User: My target is a Fur family transcriptional regulator from Pseudomonadota, and I have an 89-residue minibinder for it.

Target: MIDSNSLSQNQKLVLDVLEKGTGAMSAYMILDELRDVGLRAPLQIYRALEKLILIGRVHRLESLNAFISCSHLSCEKNSVPAFVICDKCDQVEEICDDTVSLFLAGLEEKTKFKTSKSSIELHGVCDACENA

Starting binder: SNNYLKLEIQFLSENSLRIKAFLEGGWWVDALAVLDKEGKAKIHIEYYKGEETLKSEEFVYSGKFSQKELRELLFKRLDEAVKEAKRMQ

What is the site like?

Model: It is mostly helical. The target's P42 and L43 form a nonpolar patch, with aromatic Y28 and Y46 and charged R47 and E50 nearby, and the binder lays its strands across them. All structures and outcomes here are computed predictions rather than measurements, so real binding may differ.

User: Should T53I go into the affinity-maturation round?

Model: No; it is predicted to undermine binding. The binder's T53, on strand 5, hydrogen-bonds to the target's R47. Isoleucine keeps the branched shape but lacks the hydroxyl, which may be why the mutant cannot be placed reliably on the target.

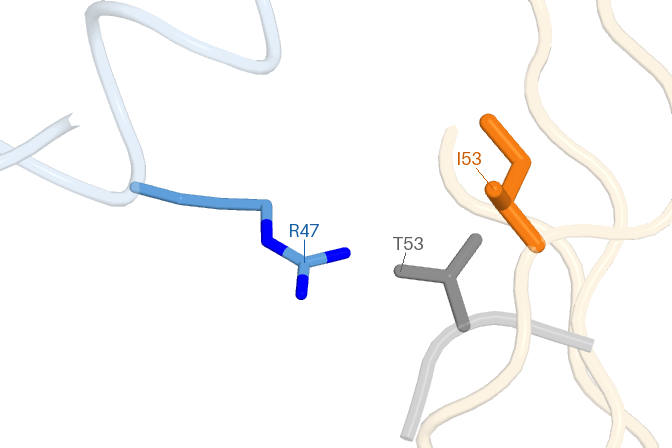
T53I is shown near the target's R47, with the old side chain gray, the new one orange and the target's residues blue. The close-ups each come from a single predicted structure, whose polar contacts are dashed; the text goes by what most predictions agree on, which may be fewer bonds.

User: So if I introduce E46N, does binding go down?

Model: Yes, predicted binding drops. The binder's E46, on strand 4, rests against the target's L43, while the mutant's position is uncertain. Asparagine is shorter and neutral, so either lost reach or lost charge near the target's R47 could matter.

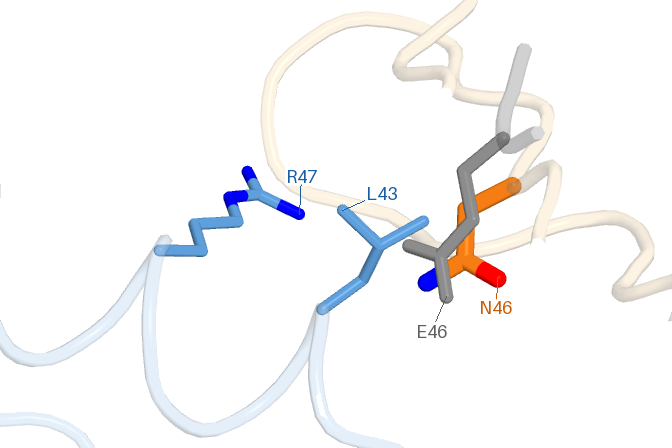
E46N is shown with the target's L43 and R47.

User: Explain what R18V does to the binding of the binder.

Model: It is expected to impair binding. On strand 2, the binder's R18 lies against the target's L43 and forms a salt bridge with its E50. Valine is probably too short for the first job and has no charge for the second. No dependable arrangement emerges for this mutant.

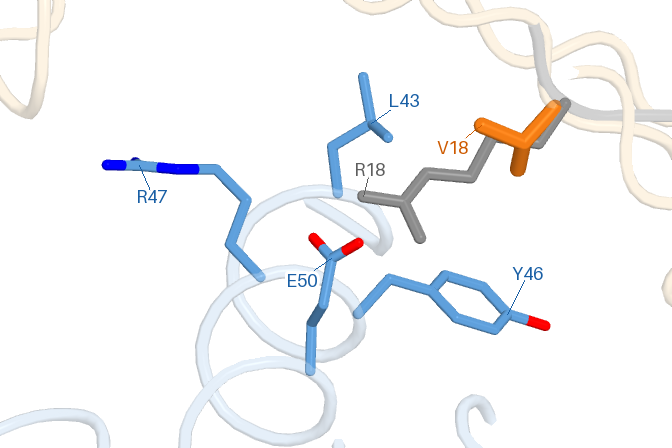
R18V is overlaid on the earlier design's pose beside the target's L43, Y46, R47 and E50.

User: I'd welcome your opinion on whether K20S pushes the affinity up or down.

Model: Down, by the prediction. The binder's K20, also on strand 2, makes another salt bridge to the target's E50. Small, neutral serine cannot replace that pairing, which may explain why the modelled complex becomes uncertain.

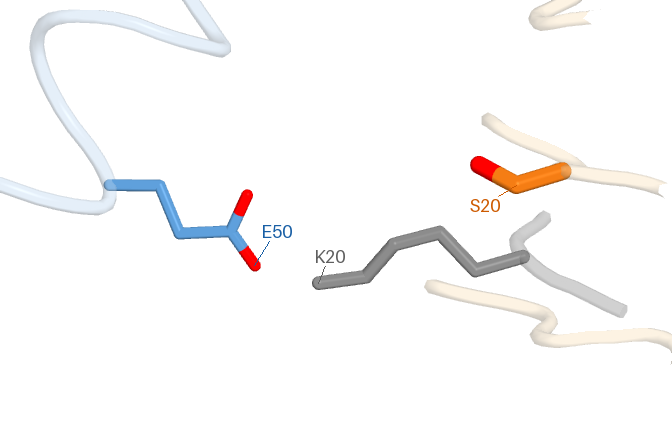
K20S is shown with the target's E50.

User: True or false: L32R would cost the binder some of its binding to the target.

Model: True, some predicted binding is lost. The binder's L32, on strand 3, covers the target's P42 and L43. The mutant's contacts cannot be trusted, but a long, charged arginine is plausibly a poor match for that nonpolar patch.

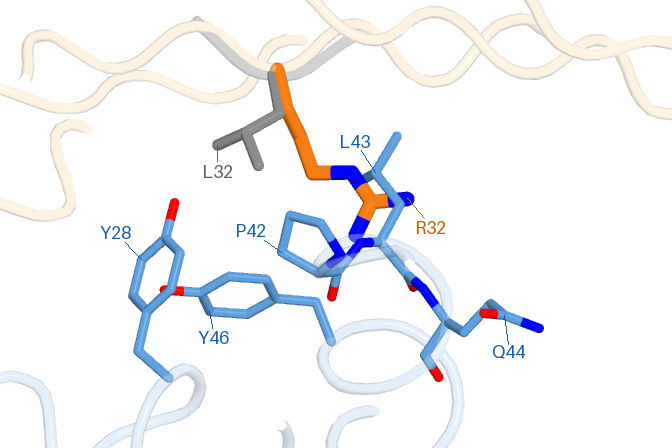
L32R is overlaid on the earlier design's pose among the target's Y28, P42, L43, Q44 and Y46.

User: Should I45E go into the affinity-maturation round?

Model: Optional; predicted binding seems unaffected. The binder's I45, on strand 4, only grazes the target's L43, so there may be little to lose. The mutant has no reliable placement, however, and the starting binder remains the best design so far.

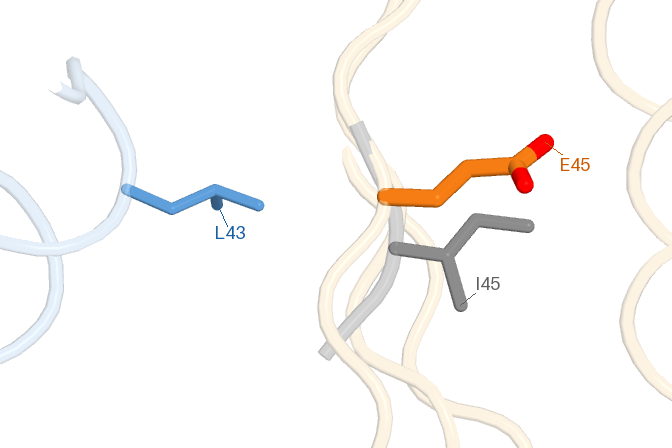
I45E is shown with the target's L43.

User: So if I introduce R18D, does binding go down?

Model: Yes, it drops in the prediction. Aspartate gives up arginine's salt bridge to the target's E50 and the long chain that meets its L43. Repulsion from E50 is also plausible, though the complex is too uncertain to show it.

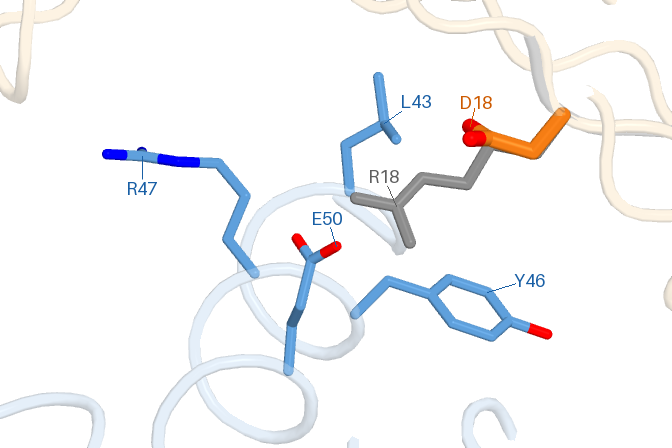
R18D is overlaid on the earlier design's pose beside the target's L43, Y46, R47 and E50.

User: Explain what L32M does to binding.

Model: It impairs computed binding. Leucine's fit against the target's P42 and L43 gives way to an unsettled interface. Methionine is also nonpolar, but unbranched and more flexible, which suggests that shape matters here along with hydrophobicity.

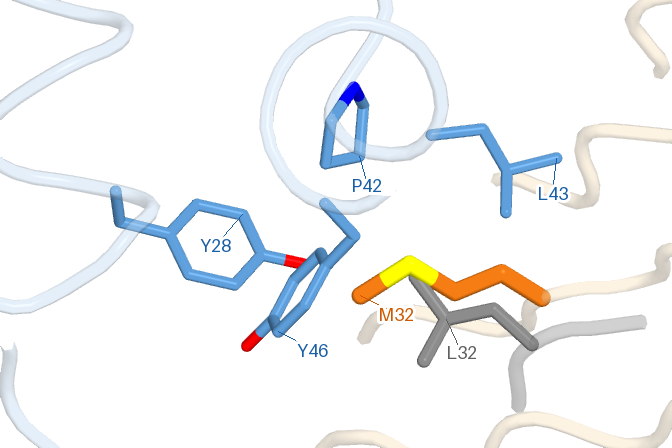
L32M is shown with the target's Y28, P42, L43 and Y46.

User: In your opinion, does R18E push the affinity up or down?

Model: Down, as modelled. Glutamate reaches farther than aspartate, but it still puts a negative charge where arginine pairs with the target's E50, a likely mismatch. The mutant finds no convincing position, and the starting binder stays the best design so far.

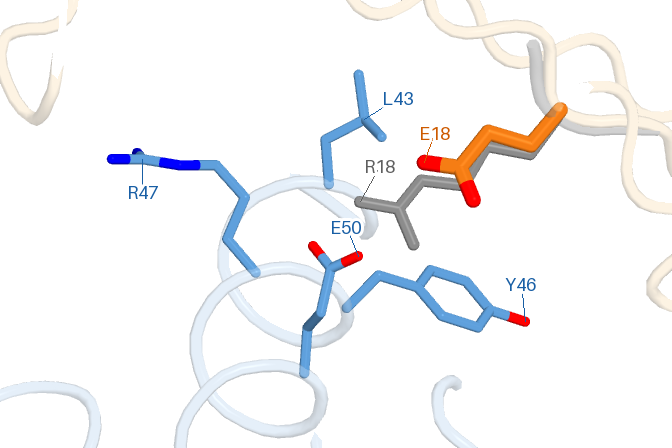
R18E is overlaid on the earlier design's pose beside the target's L43, Y46, R47 and E50.

User: True or false: S16E would cost the binder some of its binding.

Model: False; it gains a great deal of predicted binding. The binder's S16, on strand 2, has no consistent contact with the target. E16 hydrogen-bonds to the target's Y28 and Y46 and nestles against both. Its extra length apparently brings a carboxylate within reach of the tyrosine hydroxyls, which are good hydrogen-bond donors. This mutant becomes the best design so far, and S16E is carried forward.

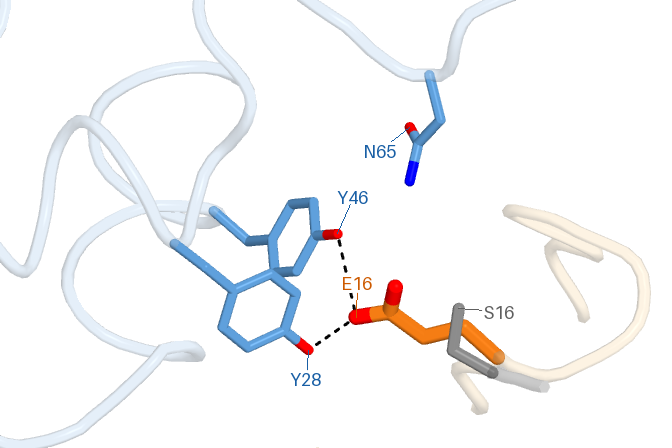
S16E is shown with the target's Y28, Y46 and N65.

User: So if I introduce E16L into that design, does binding go down?

Model: Yes, predicted binding drops sharply. Leucine offers nonpolar bulk, but its side chain cannot make glutamate's hydrogen bonds to the target's Y28 and Y46, and the binder's placement becomes doubtful. Filling the space is apparently not enough.

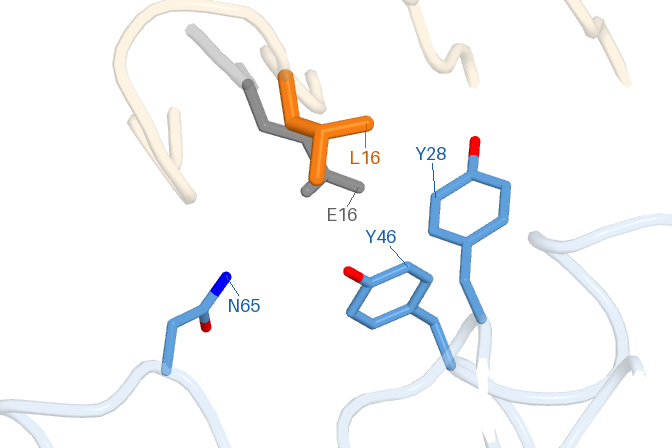
E16L is shown with the target's Y28, Y46 and N65.

User: Explain what E51N does to binding.

Model: It leaves predicted binding about unchanged. The binder's E51, in a loop, pairs with the target's K51 in the starting complex, but in the best design so far it merely brushes the target's R47. Asparagine makes no lasting contact. The position seems peripheral, and the substitution is not kept.

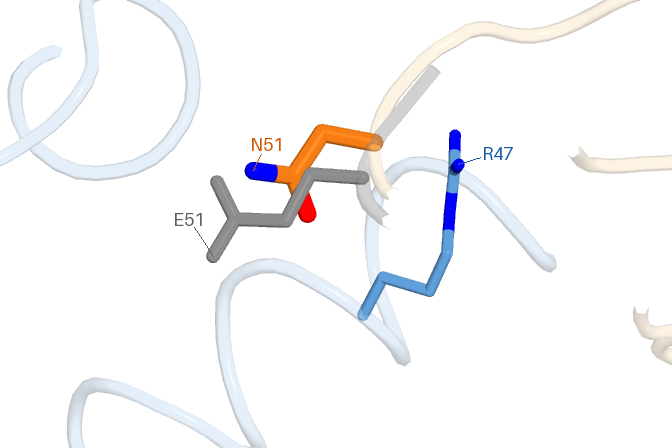
E51N is shown with the target's R47.

User: I'd welcome your opinion on whether E16R pushes the affinity up or down.

Model: Far down, in the prediction. Glutamate's contacts with the target's Y28 and Y46 give way to a poorly defined complex. Arginine is long and polar, but it is also bulky, positive and a hydrogen-bond donor. Taken with serine and leucine, this suggests that the tyrosines favor an acceptor with enough reach.

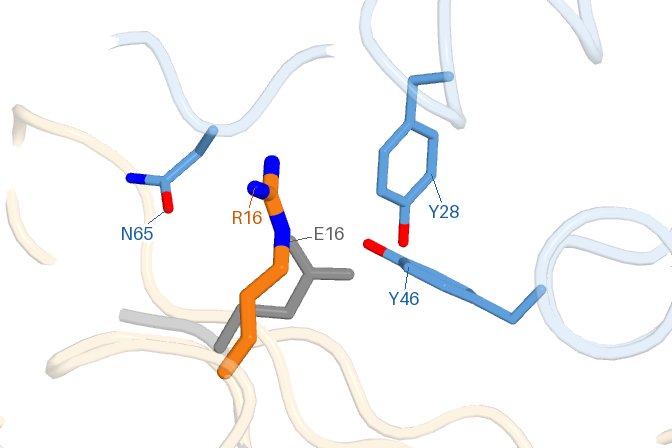
E16R is shown with the target's Y28, Y46 and N65.

User: True or false: L32A would cost the binder some of its binding.

Model: True, and the predicted loss is large. In the best design so far, the binder's L32 sits against the target's P42, L43 and Y46, whereas alanine reaches only L43. A methyl group probably leaves the patch underfilled. Since arginine and methionine also fare worse in the starting binder, leucine's size, shape and nonpolar character all seem to count.

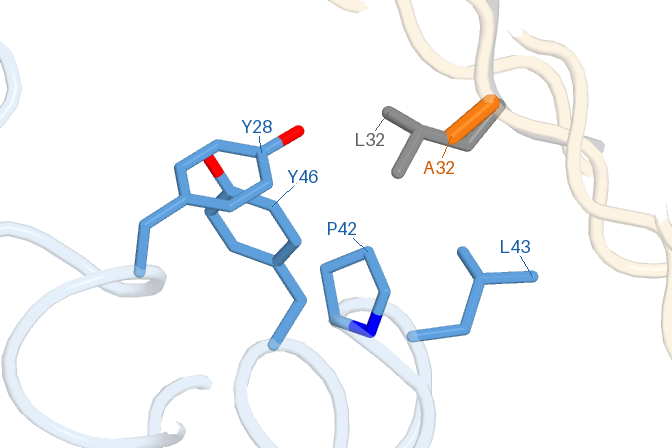
L32A is shown with the target's Y28, P42, L43 and Y46.

User: Should Y48M go into the affinity-maturation round?

Model: Yes; it is predicted to boost binding. The binder's Y48, on strand 4, leans on the target's R47 and hydrogen-bonds to it. Methionine keeps only the packing, but R47 now gains salt bridges with the binder's D30 and E46 and recovers the hydrogen bond to T53 seen in the starting complex. The slimmer, flexible side chain may let R47 settle among these partners. The mutant carrying S16E and Y48M becomes the best design so far.

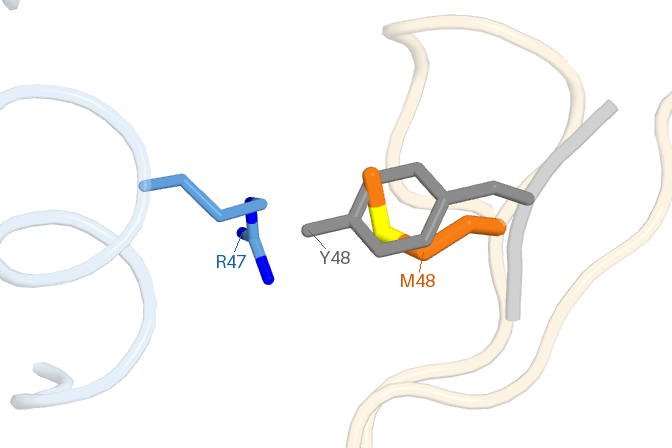
Y48M is shown with the target's R47.

User: So if I introduce R18E into this design, does binding go down?

Model: Yes, computed binding drops. Glutamate still touches the target's L43, but the salt bridge to its E50 is gone, and the binder's L32 loses contact with the target's Y46. That points to arginine's positive charge as important, perhaps also for holding the neighboring packing in place. R18 stays.

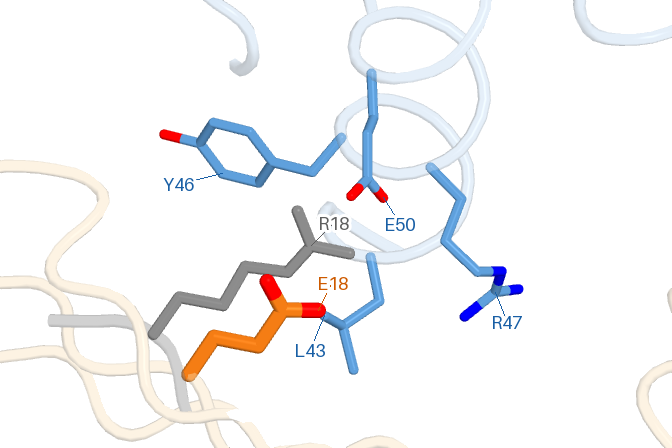
R18E is shown with the target's L43, Y46, R47 and E50.

User: Which design is best overall?

Model: The one carrying S16E and Y48M. It is predicted to bind far better than the starting binder, and its interface is modelled with confidence.

Its sequence: SNNYLKLEIQFLSENELRIKAFLEGGWWVDALAVLDKEGKAKIHIEYMKGEETLKSEEFVYSGKFSQKELRELLFKRLDEAVKEAKRMQ

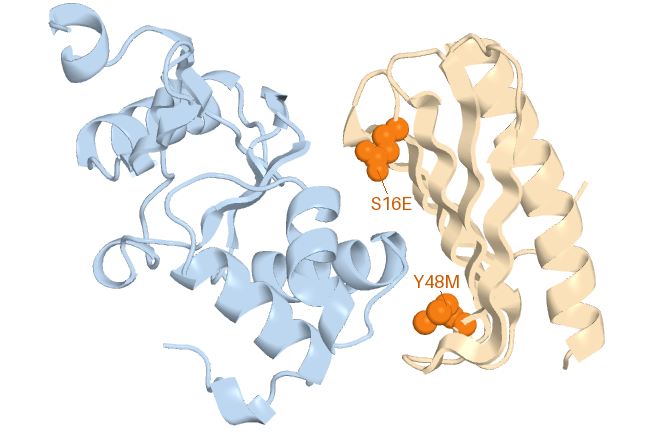
The whole final complex is shown with the target pale blue, the binder pale orange and the side chains that differ from the start, E16 and M48, as orange spheres.

User: What does this target want from a binder?

Model: The predictions favor a snug nonpolar center surrounded by matched polar partners. At the center, leucine at binder position 32 covers the target's P42, L43 and Y46, with the binder's L12 and H44 adding packing. Glutamate at binder position 16 supplies hydrogen bonds to the target's Y28 and Y46, and in the final design to its N65 too.

The target's E50 is best met by long, positive side chains, the binder's R18 and K20. Its R47 favors the binder's acidic D30 and E46 and the hydroxyl of T53, with W28 and M48 lying alongside; methionine suits position 48 better than tyrosine. The roles of the binder's L12, W28, D30 and H44 rest on modelled contacts alone, since no mutant changes them.

Binder positions 45 and 51 seem to tolerate the one substitution tried at each. The predictions argue against short, nonpolar or positive side chains at 16, against removing the positive charge at 18 or 20, and against acids at 18. They also disfavor asparagine at 46, isoleucine at 53, and trading leucine at 32 for something smaller, more flexible or charged.